This site asks a binder to combine two kinds of chemistry. The target, a peptidyl-prolyl cis-trans isomerase, presents a strand whose backbone can form hydrogen bonds, along with nonpolar and aromatic surfaces bordered by polar loops. A binder has to cover the nonpolar parts without leaving buried polar groups short of partners.

Target sequence: MSVAKAGDTVQVHYKGTLTDGTLFDSSEGREPLQFQLGSGMVIPGFDNGIQGMTIGDKKTVHIPVEEAYGPAQEELILPFERSELPDDIPFEVGMQLNMHQDGNPQPIPVTVVQVNETQIIVDANHPLAGQDLVFEIELVGVN

Starting binder, a 64-residue minibinder: QRRRHRRRWDPRYGAPVYYIPLGGRDVAVYPANAPPPDPRAPDLRAYEEALEAFLEAYRASRRQ

Structure prediction before any mutation:
Amino acid sequence: MSVAKAGDTVQVHYKGTLTDGTLFDSSEGREPLQFQLGSGMVIPGFDNGIQGMTIGDKKTVHIPVEEAYGPAQEELILPFERSELPDDIPFEVGMQLNMHQDGNPQPIPVTVVQVNETQIIVDANHPLAGQDLVFEIELVGVN
Amino acid sequence: QRRRHRRRWDPRYGAPVYYIPLGGRDVAVYPANAPPPDPRAPDLRAYEEALEAFLEAYRASRRQ
């Protein structure tokens, strides 16, 4: 009879789609996602959607952009001079790259948005920035 | 020659990756189609901290 609340550690299975049904992430075939509710480890809409669930509950949560990864920001459109980048990468618009700073365990995914003679312009926004999200969530554990 | 300075095998990625200097630190550049090795779900705090550090390095590189 545990009800999930802030401060609890939860285990969930989930399936995340865009509003058009495009799958972007799923826990299928993996262990449940484990995290502490209210800790800021996940987007607010996902966190809020789980609060009040009991073990065994399944729920579909629609998360607006402001409770997800936020709007796309122009400040995260970053020009690089071609001389700054390896010249044997065949950069193309739409190419996805990771930028992984030494000493940081988390890479930053970027998307090439422009290629011209002098510059490569990348978008460092979260891939889901600007998107409303839909999650199907199953609460499998609380502690 | 440039290949030895900018492209190295890295066992973390199972492939040769390119390194670029940015704001006094090396940044590996590689295709995003490799899933992260972390078995835990994405940690939004860690992502936001990494993004801020990357942006600081980027901005520093623009200041000369």

Every structure here is a computed model, and every effect on binding is inferred from the modelled interface, not measured. Each variant makes one change to the best design so far and is compared with it.

## Variant 1: Leu22 to Met

Binder Leu22, on the second strand, only grazes the target's Phe80 and Glu84. Changing it to Met is predicted to be harmless. The methionine rests against Phe80, but exchanging similar nonpolar groups at the margin probably buries little extra surface. Leu22 stays.

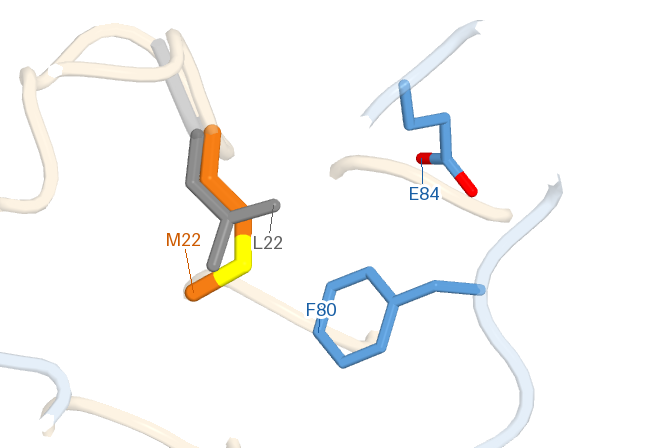
Leu22 to Met beside target Phe80 and Glu84, with the old side chain gray, the new one orange and the target's residues blue. The close-ups each come from a single predicted structure, whose polar contacts are dashed; the text counts only contacts that most of the models share.

## Variant 2: Phe54 to Asn

Phe54, in the binder's helix, lies against target Leu78, Met99 and Ile108. With Asn here, the design is predicted to bind more weakly. Asparagine makes only glancing contact with target Met99, His100, Gln101 and Ile108, and binder Leu55 also loses Leu78. A small polar amide probably cannot fill the space of the ring, so Phe54 is kept.

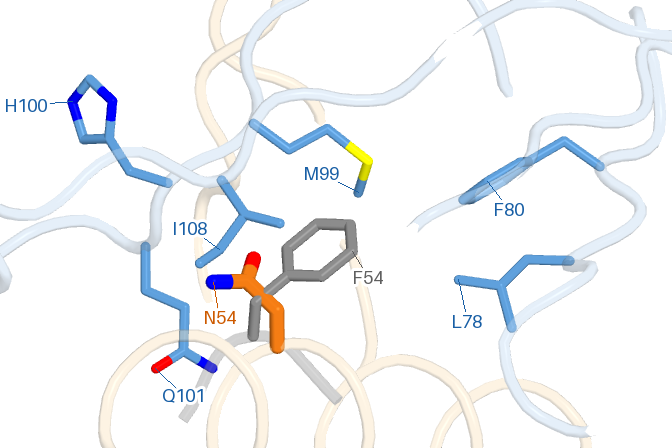
Phe54 to Asn among target Leu78, Phe80, Met99, His100, Gln101 and Ile108.

## Variant 3: Val27 to Lys

On the binder's third strand, Val27 sits against target Met99 and Gln101. Replacing it with Lys is predicted to impair binding. The lysine gives up Met99 and just brushes His100 and Gln101, while binder Tyr18 loses target Asp88 and binder Arg25 loses Gln101. Valine, which is compact and favors strands, probably seats this segment better than a long, charged chain, and it remains.

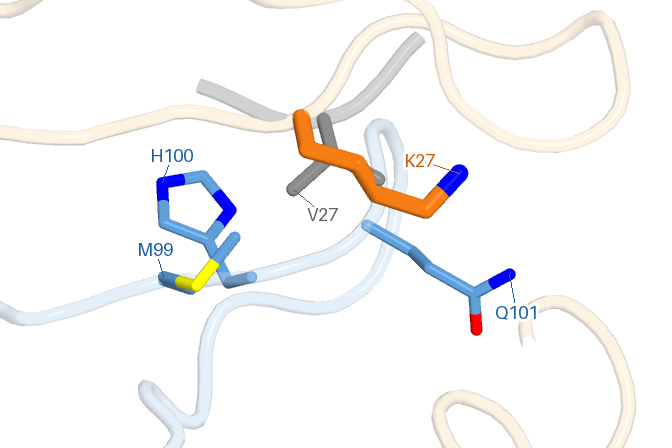
Val27 to Lys near target Met99, His100 and Gln101.

## Variant 4: Ala46 to Gln

Ala46, early in the binder's helix, has only slight contact with target Gln106. Gln in its place leaves predicted affinity essentially unchanged. The longer side chain reaches target Pro105 but finds no hydrogen-bond partner on the target, which may be why it adds nothing. The change is not adopted.

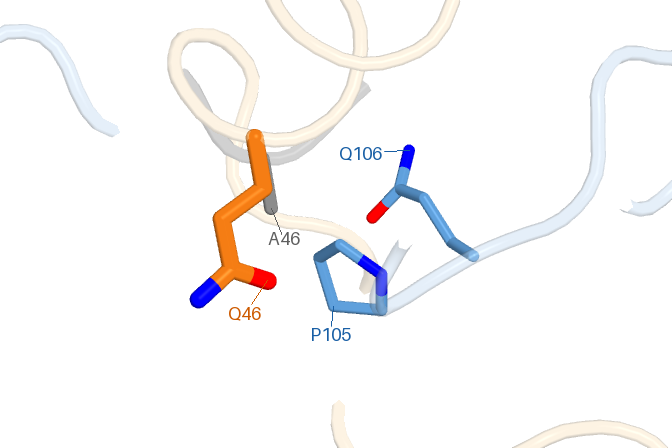
Ala46 to Gln beside target Pro105 and Gln106.

## Variant 5: Pro42 to Lys

Pro42, in the loop leading into the binder's helix, skims target Met41. The change to Lys is predicted to be harmless. The lysine forms a salt bridge with target Asp25 but also comes close to the positive Arg30, so attraction and repulsion may cancel. Proline is retained.

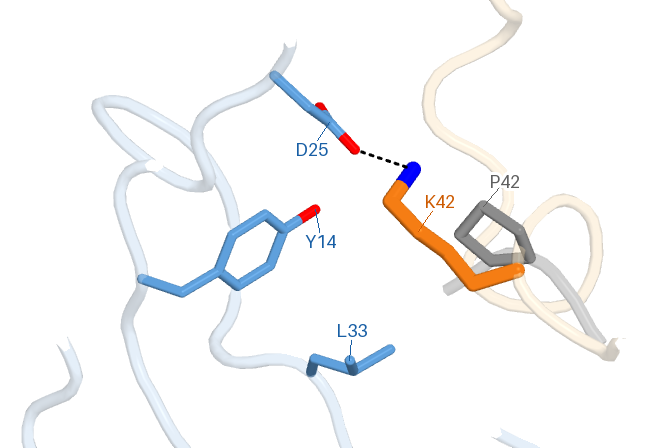
Pro42 to Lys with target Tyr14, Asp25 and Leu33.

## Variant 6: Arg12 to Glu

Binder Arg12 is a loop residue with no consistent target contact. Reversing its charge with Glu makes no appreciable difference to predicted binding. The glutamate finds no steady partner either, and a charge left in solvent would be expected to matter little. Arg12 stays.

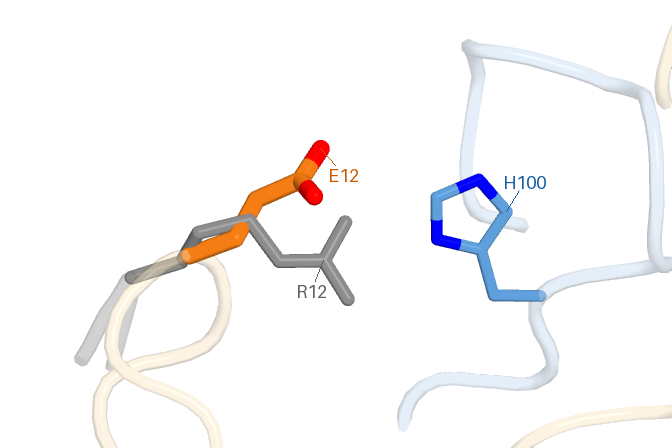
Arg12 to Glu, shown with target His100.

## Variant 7: Asp26 to Ala

Asp26, on the binder's third strand, forms a backbone-to-backbone hydrogen bond with target Asp102. The Ala variant is predicted to bind about as tightly. The same bond persists, as it needs no side-chain atoms, which likely explains the tolerance. Asp26 is left in place.

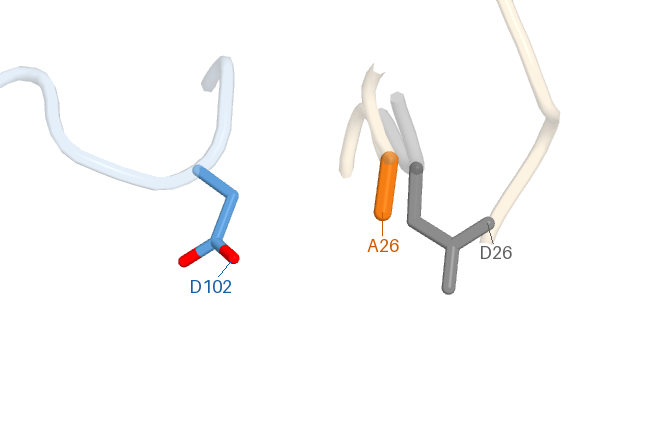
Asp26 to Ala next to target Asp102.

## Variant 8: Ile20 to Phe

Ile20, on the binder's second strand, touches target Leu85 and Pro86. Changing it to Phe is predicted to improve binding. The ring keeps those contacts and extends to target Phe80 and Met99. Binder Val29 also gains target Ile89, although binder Tyr18 loses its hydrogen bond to Asp88. The larger side chain probably fills nonpolar space that isoleucine leaves open. This variant becomes the best design so far.

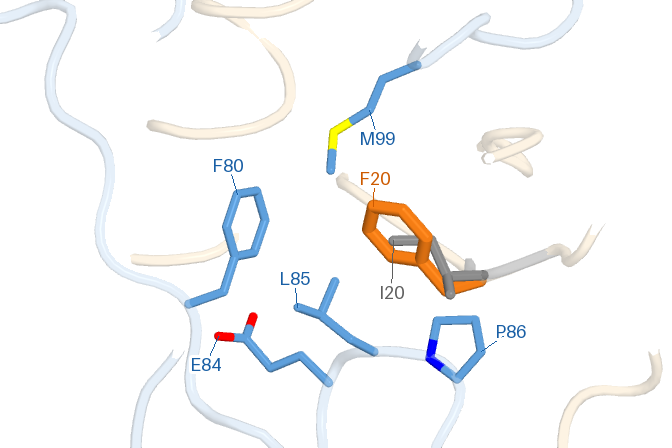
Ile20 to Phe among target Phe80, Glu84, Leu85, Pro86 and Met99.

## Variant 9: Pro42 to Leu

In the design carrying Phe20, the binder's loop residue Pro42 rests on target Gln106. Leu at this position has no clear effect on predicted affinity. It only grazes target Met41, while binder Tyr47 gains a hydrogen bond to the backbone of target His126. Neither proline nor leucine appears well buried in this arrangement, so there may be little to gain or lose. Pro42 stays.

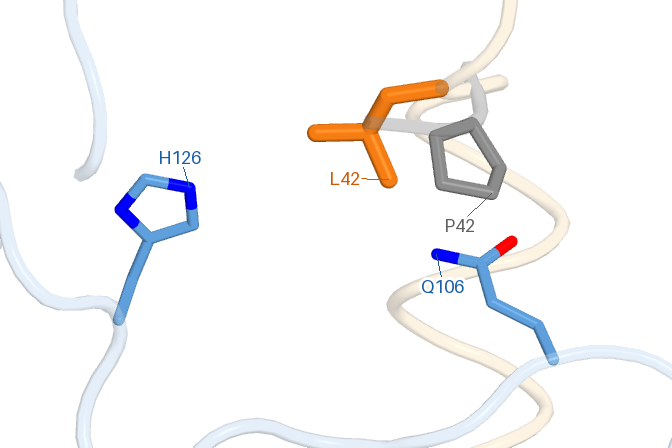
Pro42 to Leu, shown with target Gln106 and His126.

## Variant 10: Asp43 to Leu

Asp43, the last loop residue before the binder's helix, makes marginal contact with target Met41 and Gln106. With Leu here, predicted affinity is higher. Its own new contact is a backbone hydrogen bond to target Tyr69, but the surrounding loop shifts as well. Binder Asp38 now hydrogen-bonds to target Asn98, binder Pro39 lies on Gln106 and Pro107, and binder Pro42 settles into a nonpolar pocket.

The benefit therefore seems to come from repositioning the loop, perhaps made easier by removing a charge, more than from packing by leucine itself. Leu43 joins Phe20 in the best design so far.

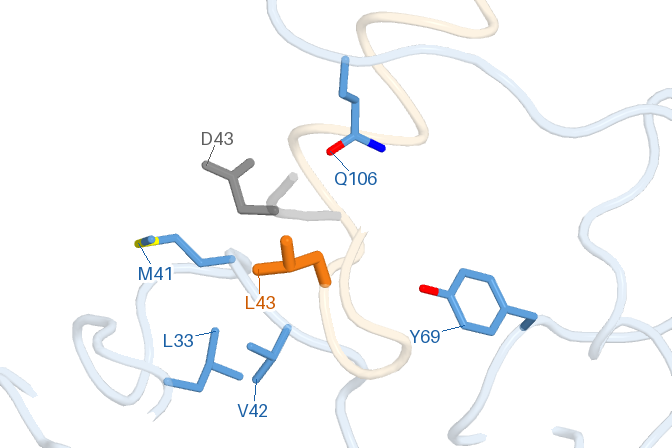
Asp43 to Leu with target Leu33, Met41, Val42, Tyr69 and Gln106.

## Variant 11: Pro42 to Leu, alongside Leu43

Binder Pro42 now lies among target Tyr14, Leu33, Val42, Phe46 and Phe135, with its backbone hydrogen-bonded to that of target Ile43. In this setting, the change to Leu is predicted to be harmful. Leucine keeps these contacts and adds packing on Ile43, but binder Leu43 loses its bond to target Tyr69.

Proline's rigid ring probably holds the loop in a shape that suits the pocket, a role it lacks in the earlier arrangements. The same change can thus fare differently once a neighbor has changed. Pro42 is kept.

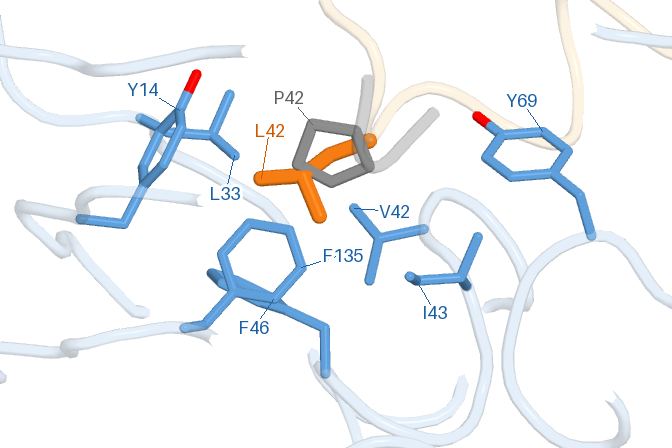
Pro42 to Leu among target Tyr14, Leu33, Val42, Ile43, Phe46, Tyr69 and Phe135.

## Variant 12: Ala32 to Ser

Ala32, just past the binder's third strand, touches target Gln96 and shares a backbone hydrogen bond with it. The Ser variant is predicted to bind more weakly. Both interactions survive, so the contacts do not account for the result. Ala32 remains.

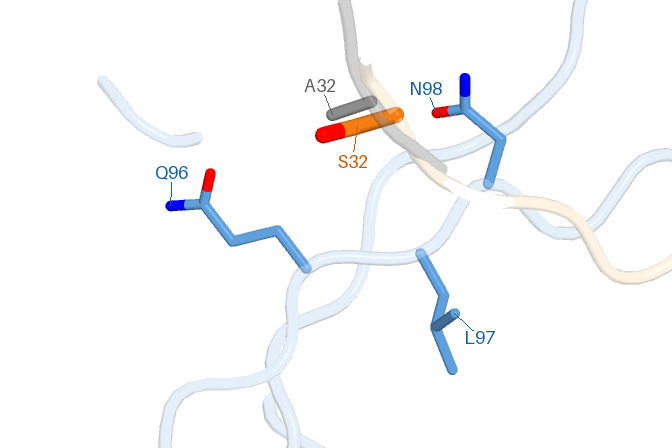
Ala32 to Ser beside target Gln96, Leu97 and Asn98.

## Variant 13: Ala41 to Ser

Binder Ala41, in the loop before the helix, sits against target Phe24 and Asp25, and its backbone hydrogen-bonds to Asp25 and Tyr69. Ser here lowers predicted affinity. It preserves all of this and even adds a hydrogen bond to Asp25. That bond may not repay the cost of stripping water from a hydroxyl beside an aromatic ring. Alanine stays.

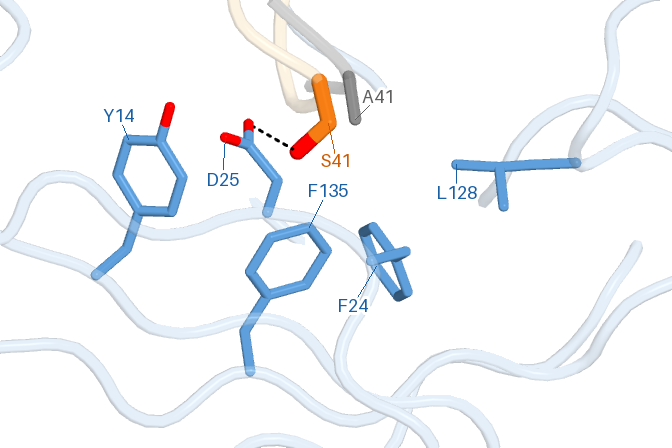
Ala41 to Ser among target Tyr14, Phe24, Asp25, Leu128 and Phe135.

## Variant 14: Phe54 to Leu

The binder's helix residue Phe54 now contacts target Leu78, Phe80, Met99 and Ile108, and its backbone hydrogen-bonds to Gln101. Replacing it with Leu is predicted to impair binding severely. Of these partners only Ile108 remains, and the binder's Asp38, Pro39 and Tyr47 also lose contacts. Taken with the Asn variant, this suggests that nonpolar character is not enough and that the site needs the ring's size and shape. Phe54 is retained.

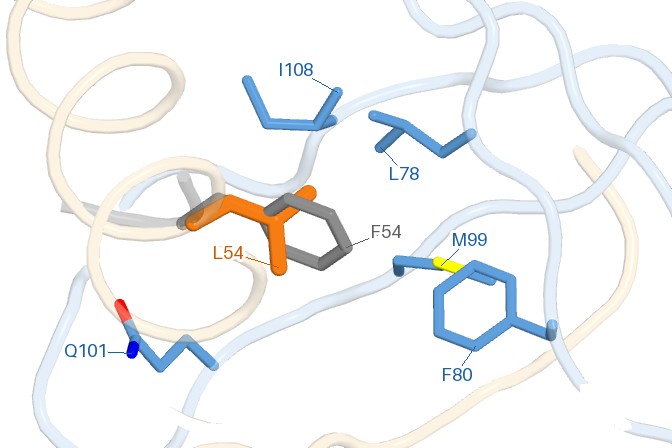
Phe54 to Leu among target Leu78, Phe80, Met99, Gln101 and Ile108.

## Variant 15: Arg40 to Asn

Binder Arg40, in the loop before the helix, lies along target Leu33 and the like-charged Arg30, and hydrogen-bonds to the backbone of Glu31. Changing it to Asn is predicted to be harmful. Asparagine hydrogen-bonds to target Tyr14 and Arg30 and still touches Leu33, but the Glu31 bond is gone. Binder Asp38 also loses target Asn98, and binder Tyr47 loses Pro109. Arginine's reach may steady the loop enough to outweigh the repulsion, and it stays.

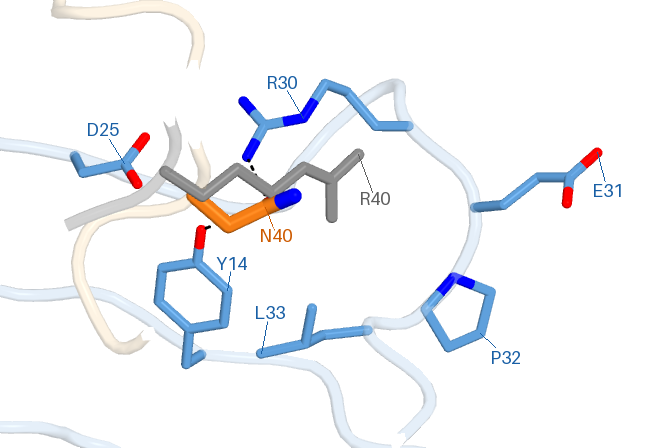
Arg40 to Asn with target Tyr14, Asp25, Arg30, Glu31, Pro32 and Leu33.

## Variant 16: Tyr30 to Val

Tyr30, on the binder's third strand, lies against target Asn98 and pairs with its backbone. Val is predicted to be harmless here. The side-chain contact disappears, but the backbone bond holds and binder Arg12 gains contacts with target His100. Either the ring contributes little or those new contacts make up for it. Tyr30 is kept.

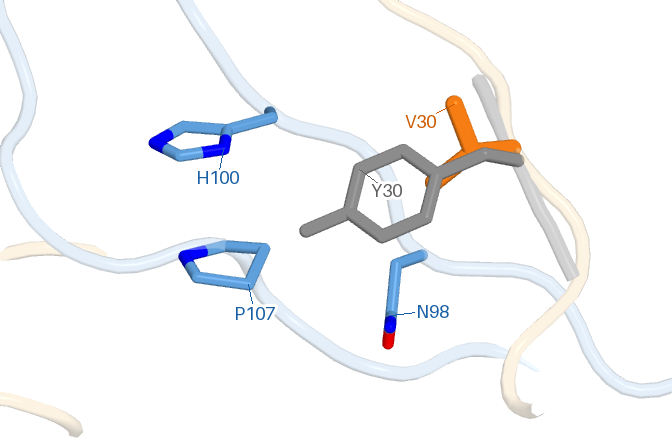
Tyr30 to Val near target Asn98, His100 and Pro107.

## What the target wants from a binder

The best design overall combines Ile20 to Phe with Asp43 to Leu. It is predicted to bind far more tightly than the starting design, and its interface is modelled with confidence.

Final sequence: QRRRHRRRWDPRYGAPVYYFPLGGRDVAVYPANAPPPDPRAPLLRAYEEALEAFLEAYRASRRQ

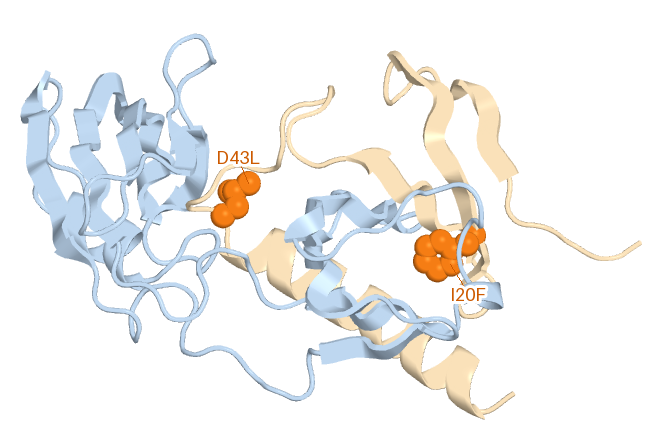
The whole final complex, with the target pale blue, the binder pale orange and the side chains that differ from the start as orange spheres.

The predictions favor aromatic rings at binder positions 20 and 54, which between them cover target Leu78, Phe80, Leu85, Pro86, Met99 and Ile108. The binder's Leu44, Tyr47, Leu51, Leu55 and Tyr58 extend the packing in the model, though no variant tests them.

They also favor a strand whose backbone pairs with target Gln96, Asn98, His100 and Asp102, through binder positions 32, 30, 28 and 26. Positions 26 and 30 tolerate smaller side chains, while compact nonpolar ones are preferred at Val27 and Ala32.

Finally, they favor a loop that places binder Pro42 in the pocket lined by target Tyr14, Leu33, Val42, Phe46 and Phe135, supported by a long Arg40, a small nonpolar Ala41 and Leu instead of Asp at 43.

The changes to avoid, by these predictions, are shrinking Phe54, putting Lys at 27, adding a hydroxyl at 32 or 41, shortening Arg40 to Asn, and replacing Pro42 once it is seated. An added hydrogen bond or salt bridge does not by itself raise predicted affinity here, and the gains appear to come from filling nonpolar space and positioning the backbone.